The target was a winged helix-turn-helix transcriptional regulator from Actinomycetes, possibly a single domain of the full protein. Its binding site consisted mostly of helices, along with adjoining loops, and the binder was a nanobody of 126 residues.

Target sequence: MSSAPTAPPEWESVSEMFGSLASPLRVGIIALLLERAMSVAELVDALAVTQPLVSHHLRILREHCLVTGERSGRRVVYRLMDDHVGHIVADALKHAEEHAHRDGVPERSTPDLKESP

Starting nanobody sequence: DVQLVESGGGLVQAGGSLRLSCAASGFFFSVIYMYWGRQAPGKGREWVSGINGFNGATAYASSVKGRFTISRDNAKNTLYLQMNNLKPEDTALYYCVKSFKGPSSSTDVDSPDDYWGQGTQVTVSS

The two are predicted to dock like this:
Amino acid sequence: MSSAPTAPPEWESVSEMFGSLASPLRVGIIALLLERAMSVAELVDALAVTQPLVSHHLRILREHCLVTGERSGRRVVYRLMDDHVGHIVADALKHAEEHAHRDGVPERSTPDLKESP
Amino acid sequence: DVQLVESGGGLVQAGGSLRLSCAASGFFFSVIYMYWGRQAPGKGREWVSGINGFNGATAYASSVKGRFTISRDNAKNTLYLQMNNLKPEDTALYYCVKSFKGPSSSTDVDSPDDYWGQGTQVTVSS
């Protein structure tokens, strides 16, 4: 397949953003940061996972401009980069919640047909 | 708006059982650490049991371990506490609590960001 027929640059940026969200742990980090800003230690505690794992995923999120860290005394406090990130993840969580009690029947039989990764 | 509504309290004989429920709304229930706190007459608030939102891990105060079971139903946005083999010292006002801390850190009930419900009374007669 040649790359001549390419998506607009902004569609590719959006695609990469959703790719960086394709991790339950990264979704969990953002969902917690929706509620308030948190340090690495607070995120480790809330998620009950190891600090290297949280730090790894925060680096990925920061590299994709989804979170930002700010030094506060001896520690870095993380927050969402902007309200857009918050709205996207909040809406995705709401959507998933609303469809959780629908059994895994027909809703899933259609939309995954795209050429997605 | 965050809302936590506890129910299921009542009067029960020692050795009996009760199941508390907490209907939650106004936040992303499935990702948030939730716990039950209680306050006995004339005493401070005490952490009882917590459940992590992300992985479902549970923890219990030593005084209730083996007798109480915390659970959550994300489809109903409801937190539960099954209380078996109740003792007079379990008599308290029981609160559902939304927290940003995990089980190991949230055994303290002093976190300023915790949101407490109105509570449901449990009275265990001897």
């Amino acid at each position: 397949m040649s790359s001549a027929p390419t998506a607009p640059p902004e569609w590719e940026s959006v695609s990469e953003m959703f790719g960086s969200l394709a991790s339950p742990l990264r979704v969990g980090i953002i969902a917690l940061l929706l509620e308030r800003a948190m340090s690495v230690a607070e995120l480790v505690d809330a998620l009950a996972v190891t600090q290297p794992l949280v730090s790894h995923h925060l680096r990925i999120l920061r590299e994709h401009c989804l979170v930002t860290g700010e030094r506060s005394g001896r520690r870095v406090v993380y927050r969402l980069m902007d309200d857009h990130v918050g709205h996207i993840v909040a809406d995705a969580l709401k959507h998933a919640e609303e469809h959780a009690h629908r059994d895994g029947v027909p809703e899933r039989s259609t939309p995954d047909l795209k050429e997605s990764p | 708006d965050v809302q936590l509504v506890e129910s299921g309290g009542g009067l029960v004989q020692a050795g009996g059982s009760l199941r508390l429920s907490c209907a939650a709304s106004g936040f992303f229930f499935s990702v948030i650490y939730m716990y039950w706190g209680r306050q006995a007459p004339g005493k401070g608030r005490e952490w009882v049991s917590g459940i992590n939102g992300f992985n479902g891990a549970t923890a219990y105060a030593s005084s209730v371990k083996g007798r109480f079971t915390i659970s959550r139903d994300n489809a109903k946005n409801t937190l539960y506490l099954q209380m078996n083999n109740l003792k007079p010292e379990d008599t308290a006002l029981y609160y559902c609590v939304k927290s940003f801390k995990g089980p190991s850190s949230s055994t303290d009930v002093d976190s300023p960001d915790d949101y407490w419900g109105q509570g449901t009374q449990v009275t265990v007669s001897s």

All structures and all effects of sequence changes were inferred by computation, not measured. Residues are numbered sequentially along each chain, without an antibody numbering scheme.

In the starting model, the binder's CDR1 placed Phe28 against target Leu34, Ala90 and Leu93, Val31 against target Ala31, and Ile32 against target Glu35. In CDR2, Asn52 hydrogen-bonded to the backbone of target Ala46, and Phe54 lay on target Leu25 and Leu47. In CDR3, Lys98 and Asp113 formed salt bridges with target Glu35 and Arg36, respectively, and Phe100 rested on that same pair. Binder Ser104, Ser105 and the backbone of Gly102 hydrogen-bonded to target Asp45. This design was the first baseline, meaning the best design so far, from which each mutant was made and against which it was judged.

The first mutant carried tyrosine in place of Phe27, proline in place of Ser104 and arginine in place of Ser105, and the prediction placed it below the baseline. Neither proline nor arginine offers the hydroxyl of the serines that had bonded to target Asp45. However, the mutant could not be positioned reliably on the target, so its contacts were unknown.

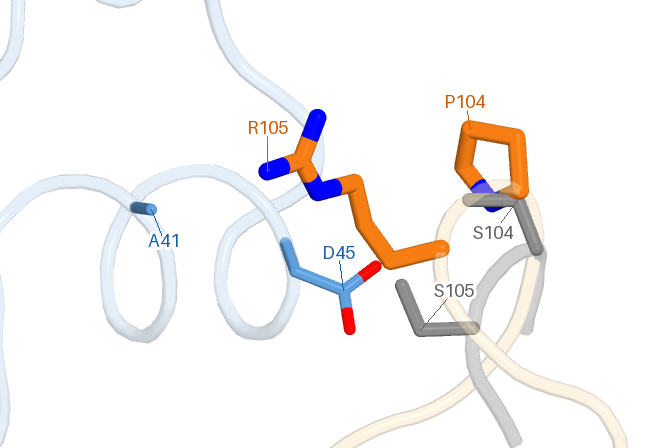
Proline in place of Ser104 and arginine in place of Ser105, overlaid on the baseline pose near target Ala41 and Asp45, with old side chains gray, new ones orange and target residues blue. Only one of the repeated predictions is pictured each time, with dashes for its possible hydrogen bonds; some don't hold up in repeat predictions, and the text doesn't count them.

Glutamate in place of Val31 and tyrosine in place of Ser104 were evaluated next, and the result was a looser predicted binder than the baseline. No trustworthy arrangement of the complex emerged. A charge beside nonpolar target Ala31 could have been costly, as could a bulky ring beside target Asp45.

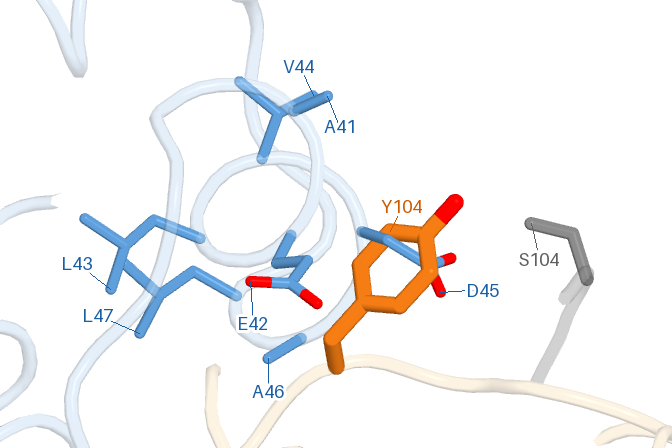
Tyrosine in place of Ser104, overlaid on the baseline pose beside target Ala41 through Leu47.

With asparagine in place of Ile32 and lysine in place of Asn52, modelled binding weakened. The original residues had met target Glu35 and the backbone of target Ala46, but the mutant's placement was too uncertain to show what became of either contact.

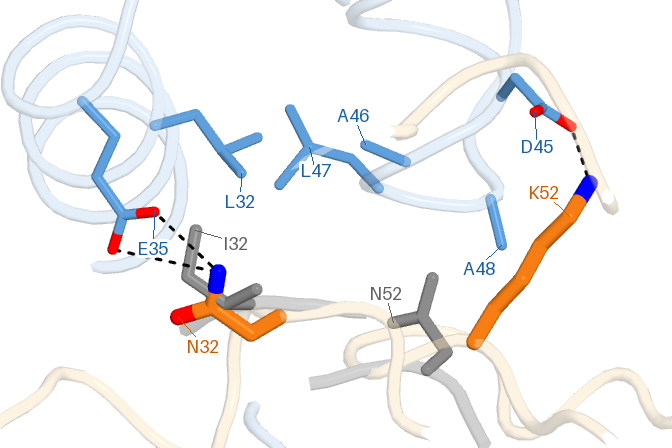
Asparagine in place of Ile32 and lysine in place of Asn52, with target Leu32, Glu35 and Ala46.

Leucine in place of Val31, together with isoleucine in place of Phe54, lowered the predicted affinity. Again there was no dependable pose. Both replacements kept their positions hydrophobic, which suggested that shape also mattered, whether against target Ala31 or against target Leu25 and Leu47.

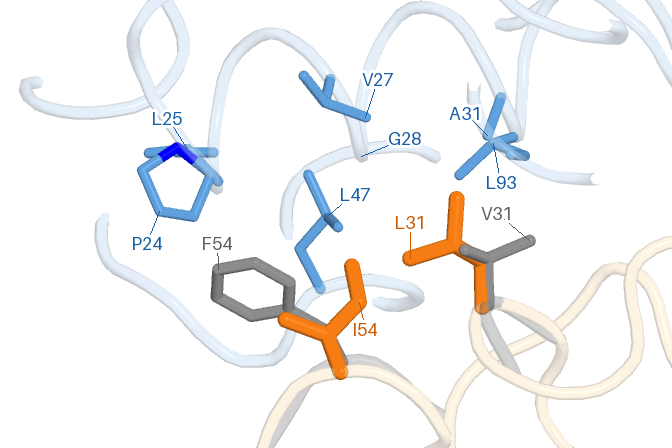
Leucine in place of Val31 and isoleucine in place of Phe54, overlaid on the baseline pose near target Leu25, Ala31 and Leu47.

When it came to glutamate in place of Ala57 and alanine in place of Ser104, computed binding stayed about where it was. The binder shifted, its Glu57 grazed target Ala48, and position 104 lost its hydrogen bond to target Asp45. That bond therefore seemed dispensable. The starting design remained the baseline.

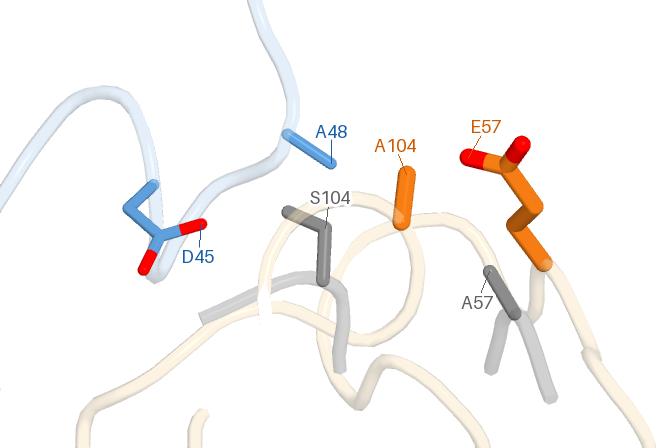
Glutamate in place of Ala57 and alanine in place of Ser104, with target Asp45 and Ala48.

Against the baseline, phenylalanine in place of Ile32 and glutamate in place of Asp113 were predicted to make a better binder. The aromatic ring kept the contact with target Glu35 and also reached target Leu32. Binder Glu113 preserved the salt bridge to target Arg36 and leaned against it, but came near the like charge of target Glu42. As the pose moved, binder Phe54 picked up target Val49 and Leu113. Broader hydrophobic contact plausibly explained the gain, and both replacements were carried forward.

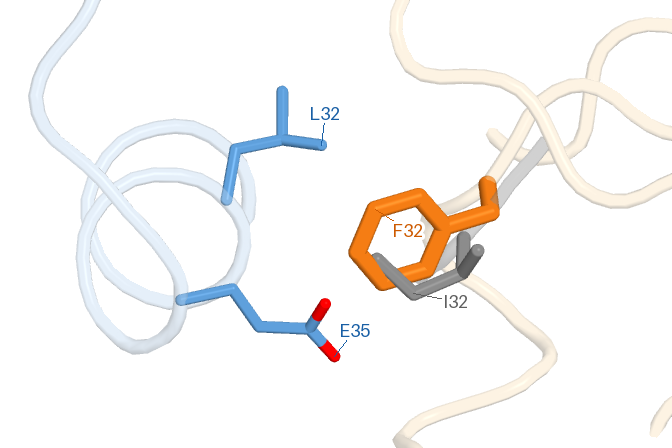
Phenylalanine in place of Ile32, with target Leu32 and Glu35.

The prediction for valine in place of Tyr33 and aspartate in place of Glu113 put that mutant above the baseline. Valine settled against target Ala46, whereas tyrosine had lacked a stable partner. The shorter aspartate held target Arg36 without approaching target Glu42. Added packing, less repulsion or both may have helped, although a shift in pose took binder Val31 off target Gly28 and binder Phe54 off target Leu113. This mutant became the baseline.

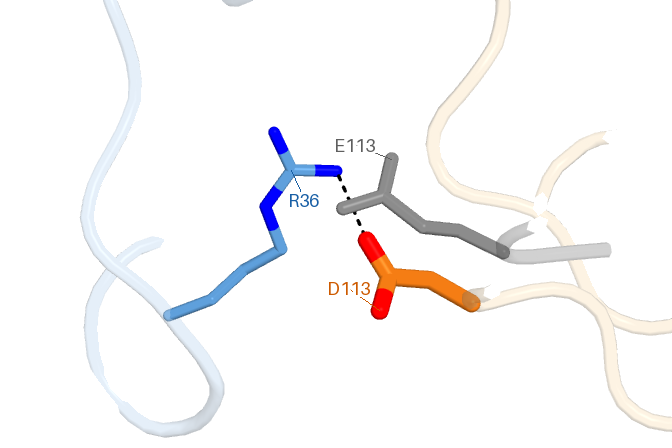
Aspartate in place of Glu113, with target Arg36.

Next to be evaluated were alanine in place of Asn52 and serine in place of Asn55, and the resulting binder was modelled as tighter. Position 52 gave up its hydrogen bond to target Ala46 and most of its contact with target Ala48. Position 55 moved its hydrogen bond from the backbone of target Ala48 to that of Leu47, and binder Ser55 and Pro103 both came to rest on target Ala48. Smaller side chains may have let this part of the target fit more closely. Both replacements were kept.

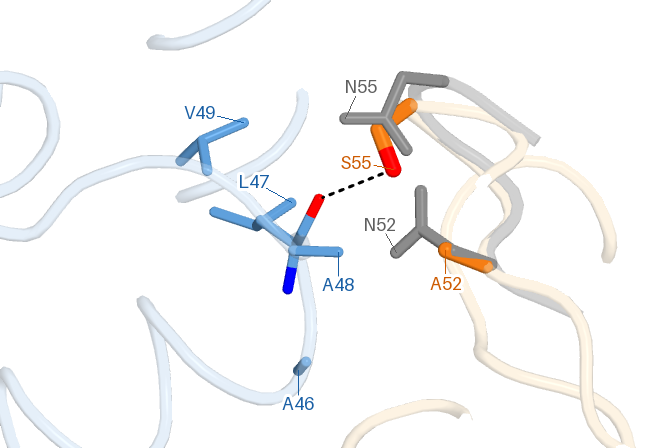
Alanine in place of Asn52 and serine in place of Asn55, with target Ala46 through Val49.

With asparagine in place of Ser55, threonine in place of Ser99 and arginine in place of Lys101, predicted binding improved. Asn55 traded the serine's contacts for its former hydrogen bond to the backbone of target Ala48. Binder position 99 still had no consistent partner, and position 101 still only brushed target Asp45 and Ala46. These contacts did not clearly explain the gain. All three replacements entered the baseline.

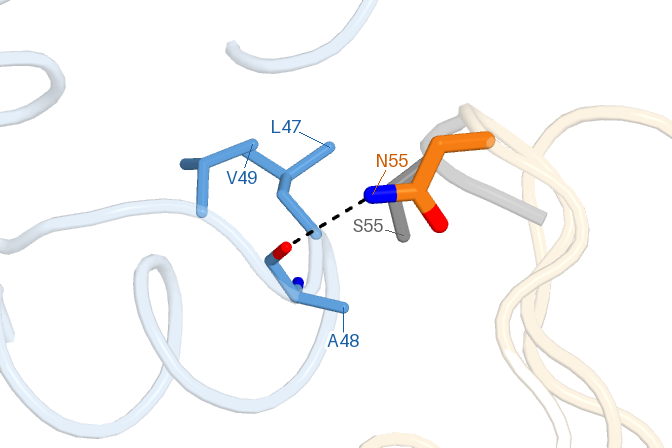
Asparagine in place of Ser55, with target Leu47, Ala48 and Val49.

Threonine in place of Phe28, paired with arginine in place of Ser106, weakened computed binding. The phenylalanine had spanned target Leu34, Ala90, Leu93 and Glu97, while threonine merely skimmed target Glu35 and Leu93. Binder position 106 made no lasting contact in either form, so uncovering this largely nonpolar patch was the likelier cause.

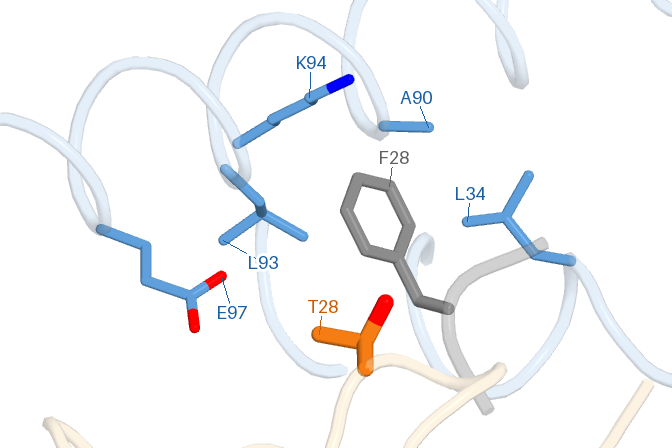
Threonine in place of Phe28, with target Leu34, Ala90, Leu93 and Glu97.

As for valine in place of Phe28 and valine in place of Pro103, predicted binding got worse. Of the ring's partners, Val28 retained only target Ala90, and Val103 lost the proline's contact with target Ala48. The pose shifted, giving binder Ser30 a hydrogen bond to target Glu97 but separating binder Val33 from target Ala46 and breaking the bond from binder Asn55 to target Ala48. Either replacement could have been responsible.

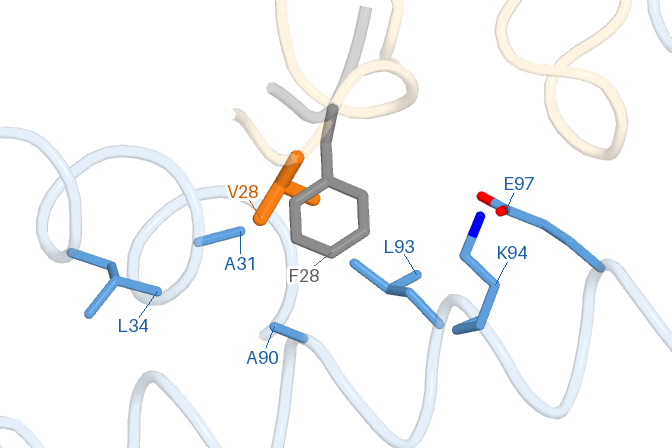
Valine in place of Phe28, with target Leu34, Ala90, Leu93 and Glu97.

Relative to the baseline, threonine in place of Phe54 and serine in place of Gly102 were predicted to leave a far poorer binder. The ring had covered target Pro24, Leu25 and Val49; threonine instead touched target Leu47 and Leu113 and hydrogen-bonded to the Leu47 backbone. Ser102 kept the backbone bond to target Asp45 and also pressed against that residue. Binder Phe100 and Asp113 gained some packing, but binder Val33, Asn55 and Pro103 lost their hold on target Ala46 and Ala48. The new contacts apparently could not repay these losses, and removing a flexible glycine may have added to the cost.

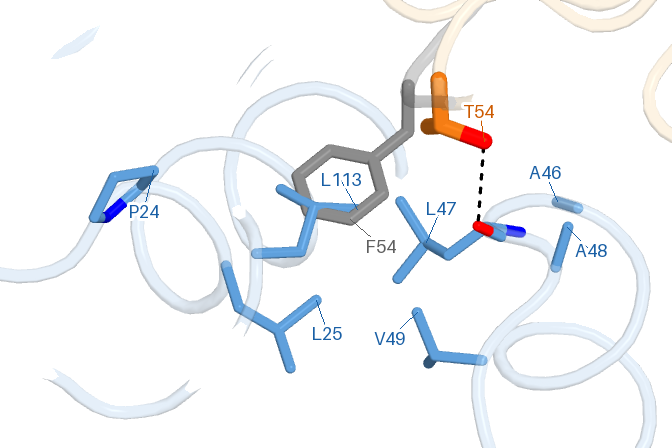
Threonine in place of Phe54, with target Pro24, Leu25, Leu47, Val49 and Leu113.

Modelling of threonine in place of Phe28 with tyrosine in place of Val33 ranked the mutant below the baseline. Thr28 scarcely reached target Leu93, and Tyr33 made only glancing contact with target Ala46. In the altered pose, binder Ser104 and Ser105 formed additional hydrogen bonds to target Asp45, which seemingly did not make up for the lost packing.

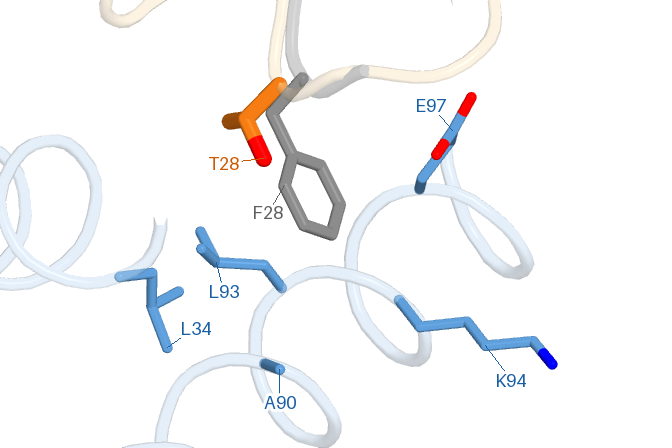
Threonine in place of Phe28, with target Leu34, Ala90, Leu93, Lys94 and Glu97.

Tyrosine in place of Phe32 and histidine in place of Ser105 were then evaluated, giving a binder predicted to be about as tight as the baseline. Tyrosine stayed against target Leu32 and now hydrogen-bonded to target Glu35, while histidine lost the serine's bond to target Asp45. The two effects may have been small or may have cancelled. Neither replacement was kept.

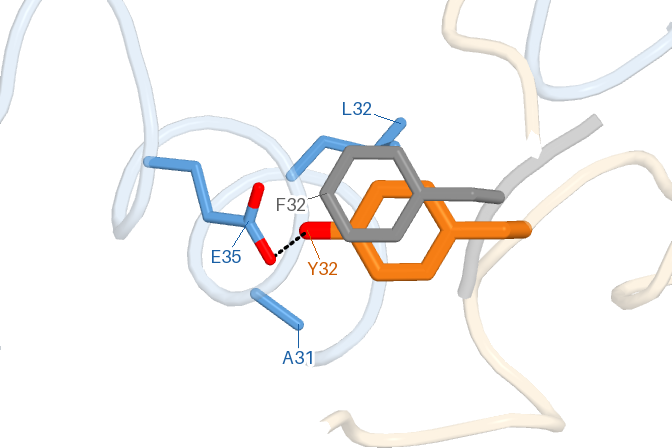
Tyrosine in place of Phe32, with target Ala31, Leu32 and Glu35.

With leucine in place of Phe27 and tyrosine in place of Phe100, expected binding declined. Position 27 lost its faint contact with target Glu35. Tyr100 remained on target Glu35 and Arg36 and added a hydrogen bond to Glu35, but no longer met target Met38. The nonpolar contact with methionine may have been worth more than the new bond, though the leucine could also have contributed.

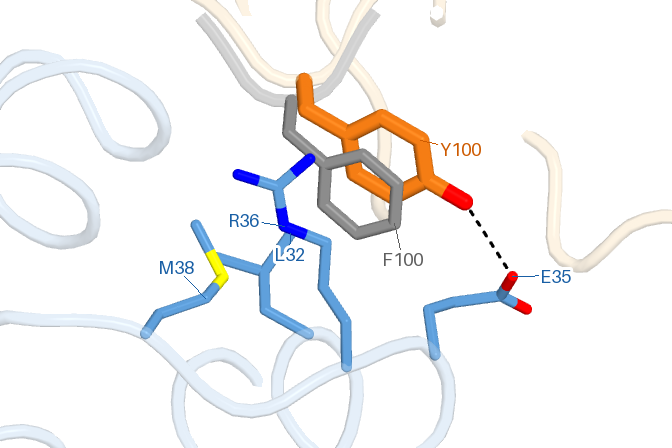
Tyrosine in place of Phe100, with target Leu32, Glu35, Arg36 and Met38.

Isoleucine in place of Val31, combined with asparagine in place of Pro103, greatly weakened predicted binding. Isoleucine touched target Ala31 and Leu32 just as valine had, but binder Phe28 slipped off target Leu34, and position 103 lost target Ala48. The extra bulk may have displaced Phe28, and losing proline may have loosened CDR3. The contacts alone did not account for so large a drop.

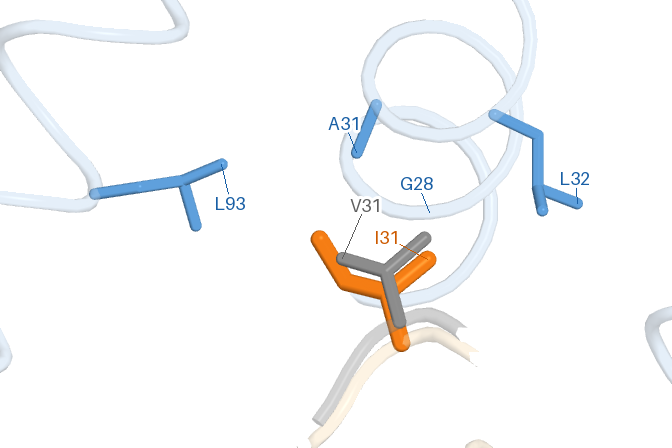
Isoleucine in place of Val31, with target Gly28, Ala31, Leu32 and Leu93.

When it came to proline in place of Phe28 and proline in place of Ser106, modelled binding got worse. Pro28 kept only target Leu93 from the patch the ring had covered. Pro106 found no stable partner, and neighbouring Ser105 lost its hydrogen bond to target Asp45, while binder Asn77 gained one to target Glu97. As with threonine and valine, the side chain at position 28 was probably too small.

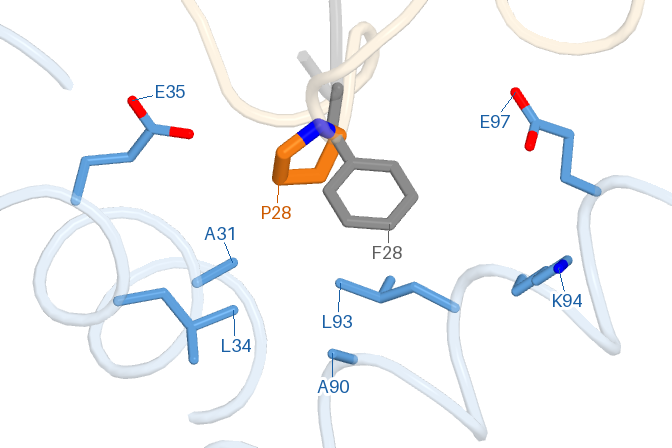
Proline in place of Phe28, with target Leu34, Ala90, Leu93 and Glu97.

The best design overall was thus the ninth mutant, which had a confidently modelled interface and was predicted to bind far better than the start. It carried phenylalanine in place of Ile32, valine in place of Tyr33, alanine in place of Asn52, threonine in place of Ser99 and arginine in place of Lys101.

Final nanobody sequence: DVQLVESGGGLVQAGGSLRLSCAASGFFFSVFVMYWGRQAPGKGREWVSGIAGFNGATAYASSVKGRFTISRDNAKNTLYLQMNNLKPEDTALYYCVKTFRGPSSSTDVDSPDDYWGQGTQVTVSS

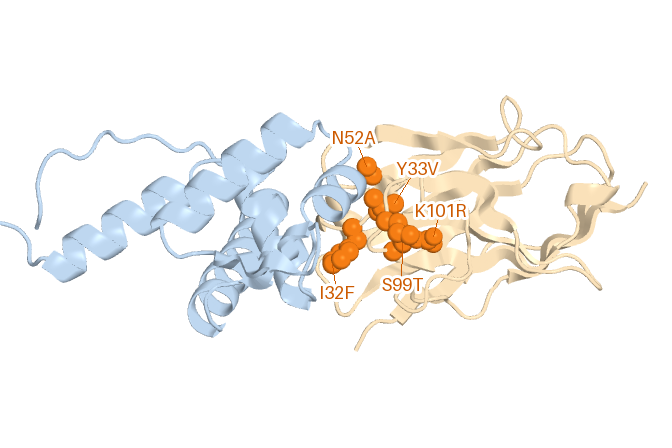
The whole final complex, with the target pale blue, the binder pale orange and the side chains that differ from the start as orange spheres.

Because replacements always came in groups, the preferences at single positions remained inferences. Above all, the predictions favored aromatic rings on the target's nonpolar surfaces: binder Phe28 on target Leu34, Ala90 and Leu93, binder Phe54 on target Pro24, Leu25 and Val49, and binder Phe100 reaching across target Glu35 and Arg36 to Met38. At binder position 32, either phenylalanine or tyrosine appeared to suit target Leu32 and Glu35. Between the rings, the favored side chains were compact, namely valine at 31 and 33, alanine at 52, glycine at 102 and proline at 103.

The favored polar contacts were the salt bridges from binder Lys98, which was never varied, to target Glu35 and from binder Asp113 to target Arg36. Hydrogen bonds joined binder Asn55 to the backbone of target Ala48 and the backbone of binder Gly102 to target Asp45, whereas the serine bonds to Asp45 seemed individually expendable. The predictions argued against shrinking the binder's Phe28 or Phe54, enlarging or charging its Val31, replacing its Pro103, and giving up aromatic packing in exchange for extra hydrogen bonds.